Client: The target is a PKD domain-containing protein from Dinghuibacter, possibly just one domain of it: MKKLYLAGLVGASILLFYCQKSAPLAYQPPVVTVTSFSSMLSGRATVHPGTSLSFYLWSQVSGPRRAMIDHPSQAATSVSGLVPGTYVFELFATDNKGATGSAYDTLQVTAL

The starting binder is a nanobody, numbered sequentially along its chain: EVQLVESGGGLVQAGGSLRLSCVASGIILRISIMAWYRQPPGNERDWVATIFEDFTYYADSVKGRFTVSRDNAKNTLYLQMNSLEPEDTATYYCWDARRNIWGQGTLVTVSS

Co-folded model of the target and the binder:
């Protein structure tokens, strides 16, 4: 009496299962990255293949006063009205399917 | 509680015009990121237009034909749709992007 038939069958079934085609890539919302230099904010959004970016939006999360974001709908924008202190800005992005992503930039303003 | 209520949908001939309304309660539209999306029968939702403050953005398929606007006194969002085509047939939704709140939708049918 041998148990080899059961072990061999289980092994073959596992191999056949692993040879099946992989599932399609899972949907990813926009992945946002940001940076800043001087009084310029810059960012980008990477969207899921087959989707397109709907828009960017910069907004101020915190800071010693309300700054002026000169072109809040552009990936790169100047900022004015800054005083010394720490500012936090958000770049918000959406795709054409209604998914959203955001990232935060910390801007240190020093006295000159 | 935040509510978004769309209205103004209906049957219209190709080449015609229609204005949709979205009445908001529990939020201030002037400072909100608001969008219109549409869902054609049997298809996924697609972005149409976005308004934030004084900035407006449009999908390529509707540029020059559709206009998003806001009446701050009535806290109402509008979508003016001109030169309608049968492919514009869909349920139209307004959306509060930050709160991820959708209205119930209003059906637009464009006959040839």
């Amino acid at each position: 009496m041998k148990k080899l038939y059961l072990a061999g069958l289980v092994g073959a079934s596992i191999l056949l299962f692993y040879c099946q085609k992989s599932a399609p890539l899972a949907y990813q919302p926009p992945v946002v990255t940001v940076t800043s230099f001087s009084s310029m904010l810059s960012g980008r959004a990477t969207v899921h293949p087959g989707t397109s970016l709907s828009f960017y939006l910069w907004s101020q999360v915190s800071g010693p006063r309300r700054a002026m974001i000169d072109h809040p709908s552009q990936a790169a924008t100047s900022v004015s009205g800054l005083v010394p202190g720490t500012y936090v800005f958000e770049l918000f992005a959406t795709d054409n399917k209604g998914a959203t992503g955001s990232a935060y930039d910390t801007l240190q303003v020093t006295a000159l | 509680e935040v509510q978004l209520v769309e209205s103004g949908g209906g049957l219209v001939q190709a080449g015609g015009s229609l204005r949709l309304s979205c009445v908001a309660s529990g939020i201030i539209l002037r400072i909100s990121i608001m969008a219109w999306y549409r869902q054609p029968p049997g298809n996924e939702r697609d972005w149409v237009a976005t308004i934030f403050e004084d900035f407006t953005y449009y999908a390529d398929s509707v540029k020059g034909r559709f206009t998003v606007s806001r009446d701050n006194a009535k806290n109402t969002l509008y979508l003016q749709m001109n030169s309608l085509e049968p492919e514009d047939t869909a349920t139209y939704y307004c959306w509060d992007a930050r709160r991820n709140i959708w209205g119930q939708g209003t059906l637009v049918t464009v006959s040839s």

Where do they meet?

Consultant: On a face formed by the target's strand residues S54, F55, L57, S59, E90, F92, T94, D95 and G98 to T100, with P72, S73, N96 and K97 in loops. The nanobody approaches with both its CDRs and its framework. All structures and binding effects here are computed, not measured in a laboratory.

Client: Take that design as the reference. Give me a call on F52I: keep, cut, or indifferent?

Consultant: Cut; predicted binding worsens sharply. F52, in CDR2, rests against the target's L57, and with isoleucine the model finds no reliable binding position. Both are hydrophobic, so the ring's shape or reach may be what matters.

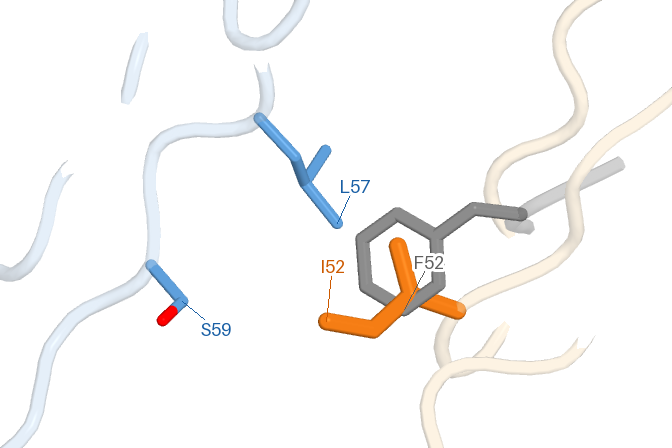
F52I near target L57 and S59, with the old side chain gray, the new one orange and target residues blue. Here and below, any dashes link polar atoms that lie close in one sampled model; the text follows the consensus of the predictions, so the two can differ.

Client: Is predicted binding better after A97I/R98A, or not?

Consultant: Not. It's far worse. In CDR3, A97 lies against target F92 and R98 forms a salt bridge with target E90. The variant has no dependable placement. Isoleucine could crowd F92, and alanine cannot pair with E90, but this variant doesn't separate the two effects.

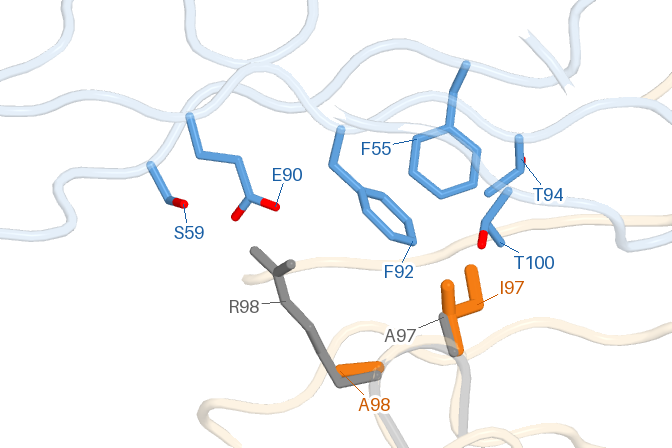
A97I/R98A laid onto the earlier design's pose, near target E90 and F92.

Client: Should Y57V be considered a gain-of-binding variant?

Consultant: Yes, it is predicted to gain binding, and it becomes the reference. This CDR2 position touches target S73 with either side chain, so the contacts don't explain the gain. Perhaps tyrosine is bulkier than the spot comfortably allows.

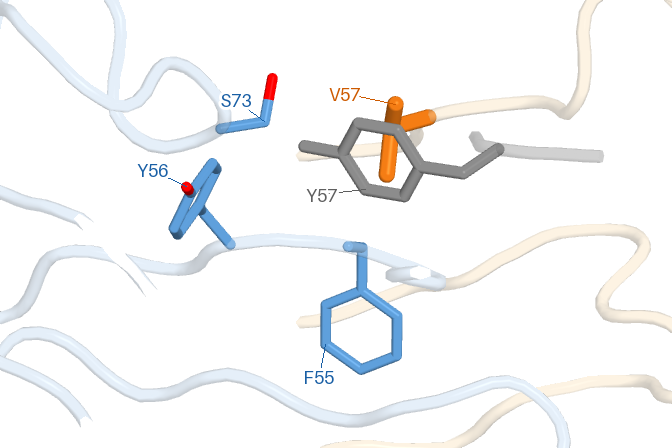
Y57V near target F55, Y56 and S73.

Client: Does the R98S variant hold on to the target more tightly?

Consultant: Seemingly not; its predicted grip loosens greatly. Serine is short and uncharged, so it cannot replace arginine's salt bridge to target E90, and the complex becomes uncertain. With the binder's A97 untouched, losing arginine is evidently damaging by itself.

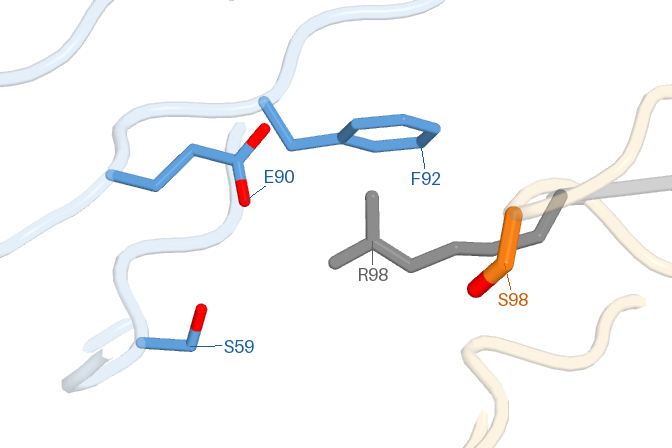
R98S near target S59, E90 and F92.

Client: So if I introduce I33E, does binding go down?

Consultant: Yes, it drops steeply in the prediction. I33, in CDR1, nestles against the target's F55, L57 and F92. With glutamate, no convincing arrangement emerges, probably because burying a charge on that hydrophobic patch costs it its surrounding water and offers nothing in return.

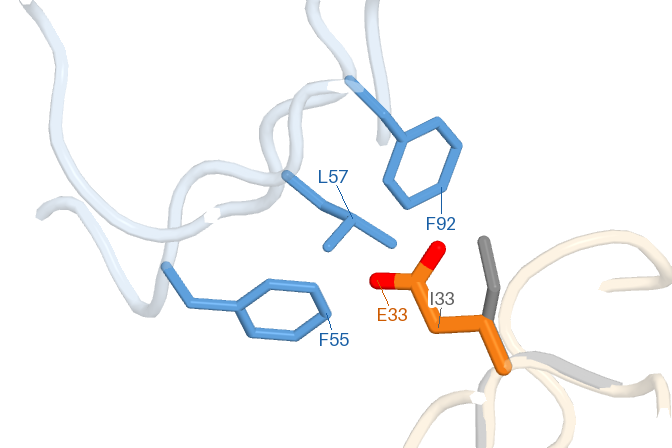
I33E laid onto the earlier design's pose, near target F55, L57 and F92.

Client: What's your call on I31T: keep, cut, or indifferent?

Consultant: Indifferent; computed binding is about flat, so the reference keeps I31. Neither isoleucine nor threonine makes lasting contact with the target from this CDR1 position, which probably explains why a more polar side chain matters so little.

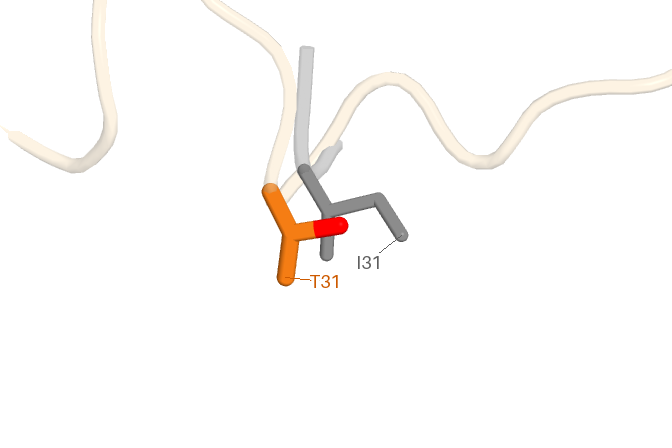
I31T, with no target residue close enough to be drawn.

Client: Is binding better after I33V, or not?

Consultant: Not better; it is predicted to be essentially unchanged, and I33 stays. Valine, one carbon smaller, still meets target F55 and L57 but no longer reaches F92. Set beside glutamate, this suggests that hydrophobic character matters more here than that extra reach.

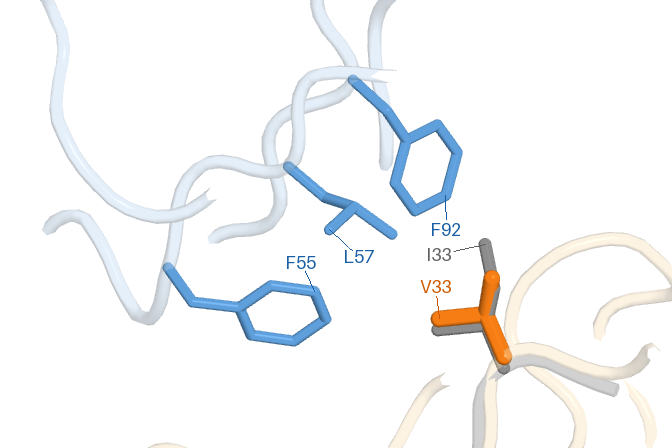
I33V near target F55, L57 and F92.

Client: Would you consider R98Y a gain-of-binding variant?

Consultant: No, it loses predicted binding, though less drastically than R98S. Tyrosine has no positive charge to offer target E90, and its binding position is uncertain. The ring might recover some packing near target F92, but that is conjecture.

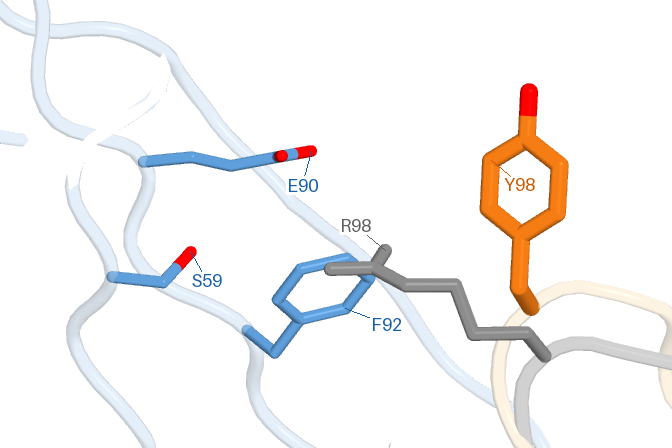
R98Y near target S59, E90 and F92.

Client: Does R98N hold the target more tightly?

Consultant: Seemingly not; the modelled grip is much looser, again without a trustworthy placement. Asparagine can donate hydrogen bonds, but it is neutral and much shorter than arginine. Polarity alone appears to be no substitute for a long, charged side chain reaching target E90.

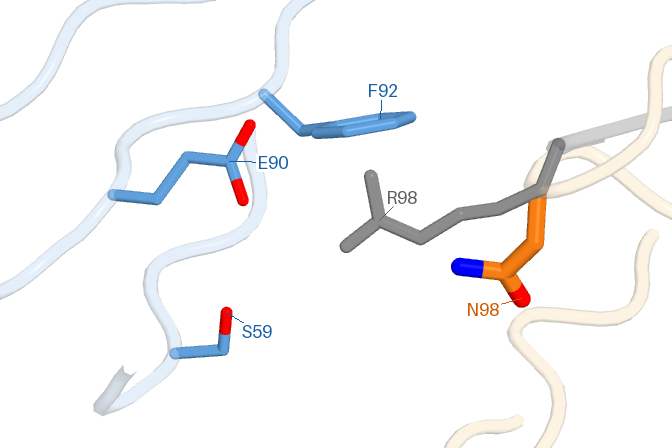
R98N near target S59, E90 and F92.

Client: If I introduce T50S/F55L in the binder, does binding go down?

Consultant: No, it is predicted to go up greatly, and this is the new reference. Both mutations are in CDR2. Serine keeps threonine's contact with the target's F55. The binder's own F55 touches target P72, whereas leucine reaches target F55 and S73 as well.

The framework contacts change too. The binder's Y37 now packs against target K97, its R45 makes a backbone hydrogen bond to that lysine, and its D46 hydrogen-bonds to target N96, while its W47 loses contact with target F55. Smaller side chains may let the whole nanobody settle more snugly, but neither mutation can take the credit alone.

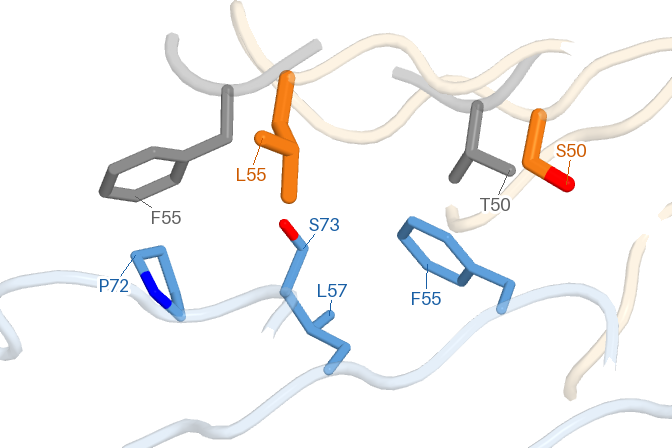
T50S/F55L near target F55, L57, P72 and S73.

Client: Give me a call on F52H: keep, cut, or indifferent?

Consultant: Cut; predicted binding worsens. Histidine keeps phenylalanine's contact with target L57, but its ring is smaller and more polar. Taken with F52I, this suggests the position favors a side chain that is both aromatic and nonpolar.

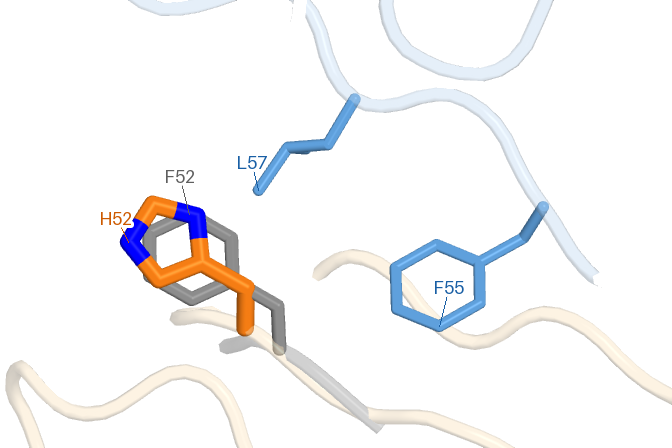
F52H near target F55 and L57.

Client: Is binding better after I33V/F52P, or not?

Consultant: Not. It's far worse in the prediction. Both new residues touch target L57, but position 33 loses target F55 and F92. The binder's V57, which in this reference lies against target F55, loses that contact while W47 regains it. Proline is the likelier cause, since it removes the ring and constrains the CDR2 backbone. I33V alone is about neutral, but on an earlier reference, so the mutations may compound each other here.

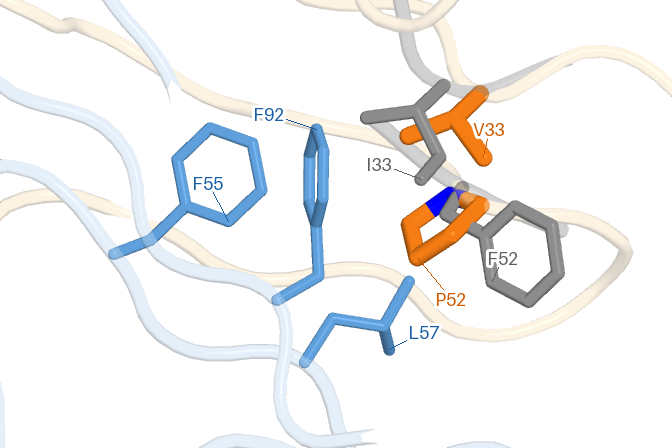
I33V/F52P near target F55, L57 and F92.

Client: Should L55H count as a gain-of-binding variant?

Consultant: No, it loses a great deal of predicted binding. Leucine touches target F55, P72 and S73, while histidine keeps only P72, and the backbone hydrogen bond from the binder's R45 to target K97 disappears. Like the original phenylalanine, histidine meets just the proline, so a flat ring may fit less well than a branched aliphatic side chain. Its polarity may add to the cost.

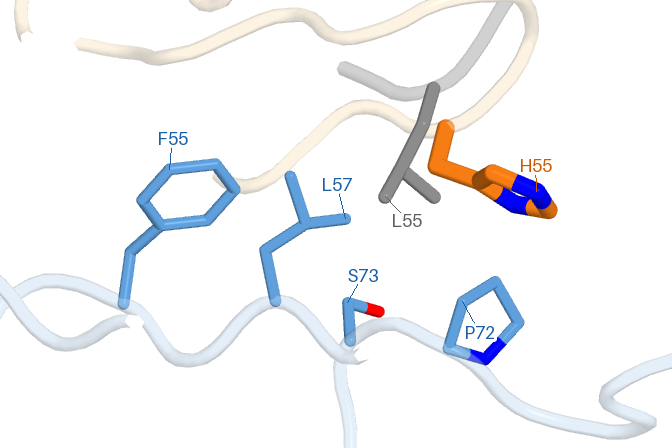
L55H near target F55, L57, P72 and S73.

Client: Does the W95L variant hold on more tightly?

Consultant: Seemingly not; its computed grip loosens. W95, in CDR3, spreads across target T94, G98 and T100, whereas leucine only grazes G98. The binder's W47 also loses its packing and backbone hydrogen bond with target N96. Glycine leaves the strand's surface exposed, and a broad ring probably covers it in a way leucine cannot.

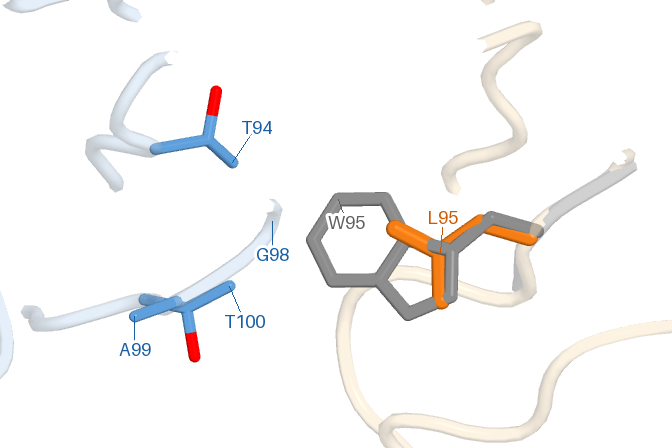
W95L near target T94, G98, A99 and T100.

Client: So if I introduce V57A, does binding go down?

Consultant: No, the prediction has it going up, and the variant becomes the reference. Valine and alanine both touch target F55, so no new contact accounts for the gain. The progression from tyrosine to valine to alanine suggests that less bulk lets CDR2 sit more comfortably.

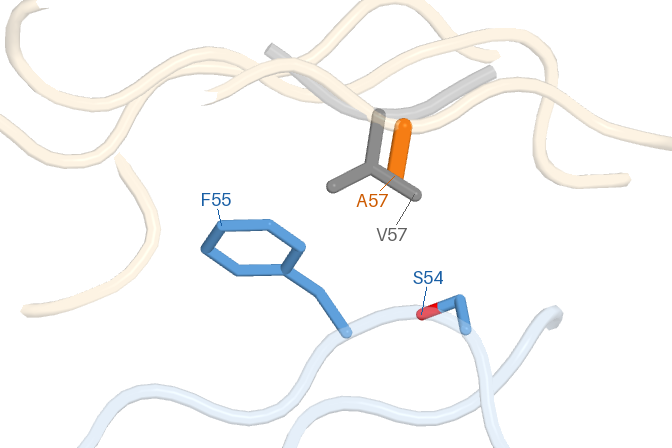
V57A near target S54 and F55.

Client: And S50A: keep, cut, or indifferent?

Consultant: Cut; predicted binding worsens severely. Alanine still touches target F55, as serine does, but the framework contacts deteriorate. The binder's Y37 and R45 lose target K97, and its W47 loses the backbone hydrogen bond with target N96 while returning to target F55. The serine hydroxyl may help hold the binder in position, although it shows no hydrogen bond to the target.

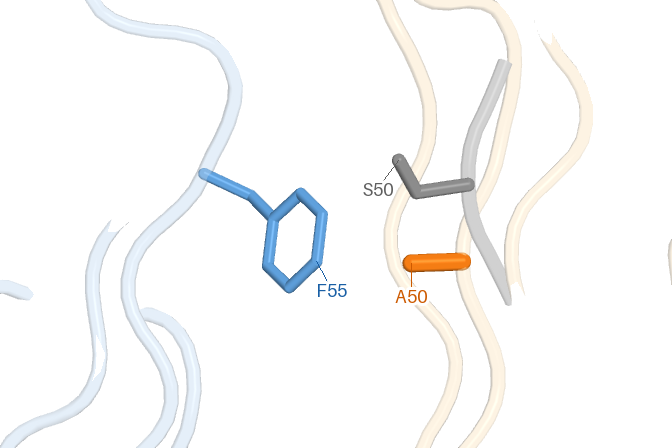
S50A near target F55.

Client: Which design comes out best overall?

Consultant: The one carrying T50S/F55L/Y57A, with a confidently modelled interface and far better predicted binding than the start: EVQLVESGGGLVQAGGSLRLSCVASGIILRISIMAWYRQPPGNERDWVASIFEDLTAYADSVKGRFTVSRDNAKNTLYLQMNSLEPEDTATYYCWDARRNIWGQGTLVTVSS

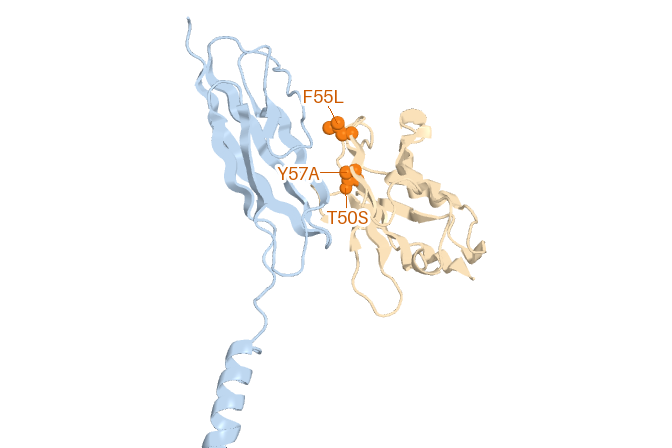
The whole final complex, with the target pale blue, the binder pale orange and the side chains that differ from the start as orange spheres.

Client: What does this target want from a binder?

Consultant: The predictions favor hydrophobic cover for the target's F55, L57 and F92, supplied by isoleucine or valine at binder position 33 and phenylalanine at 52. In CDR3, they favor arginine at 98 to pair with target E90, and tryptophan at 95 to lie across target T94, G98 and T100. Elsewhere in CDR2, they favor serine at 50, leucine at 55 and a side chain as small as alanine at 57.

The framework carries part of the modelled interface too. The binder's Y37, R45, D46 and W47 engage the target's D95 to G98 stretch, and its E44 forms a salt bridge with target K97.

In the binder, the predictions argue against a negative charge at 33, replacing the phenylalanine at 52, histidine at 55, bulk at 57, shrinking 95 and neutralizing 98. They also caution against trimming everything in CDR2: alanine suits position 57, but position 50 appears to need its hydroxyl.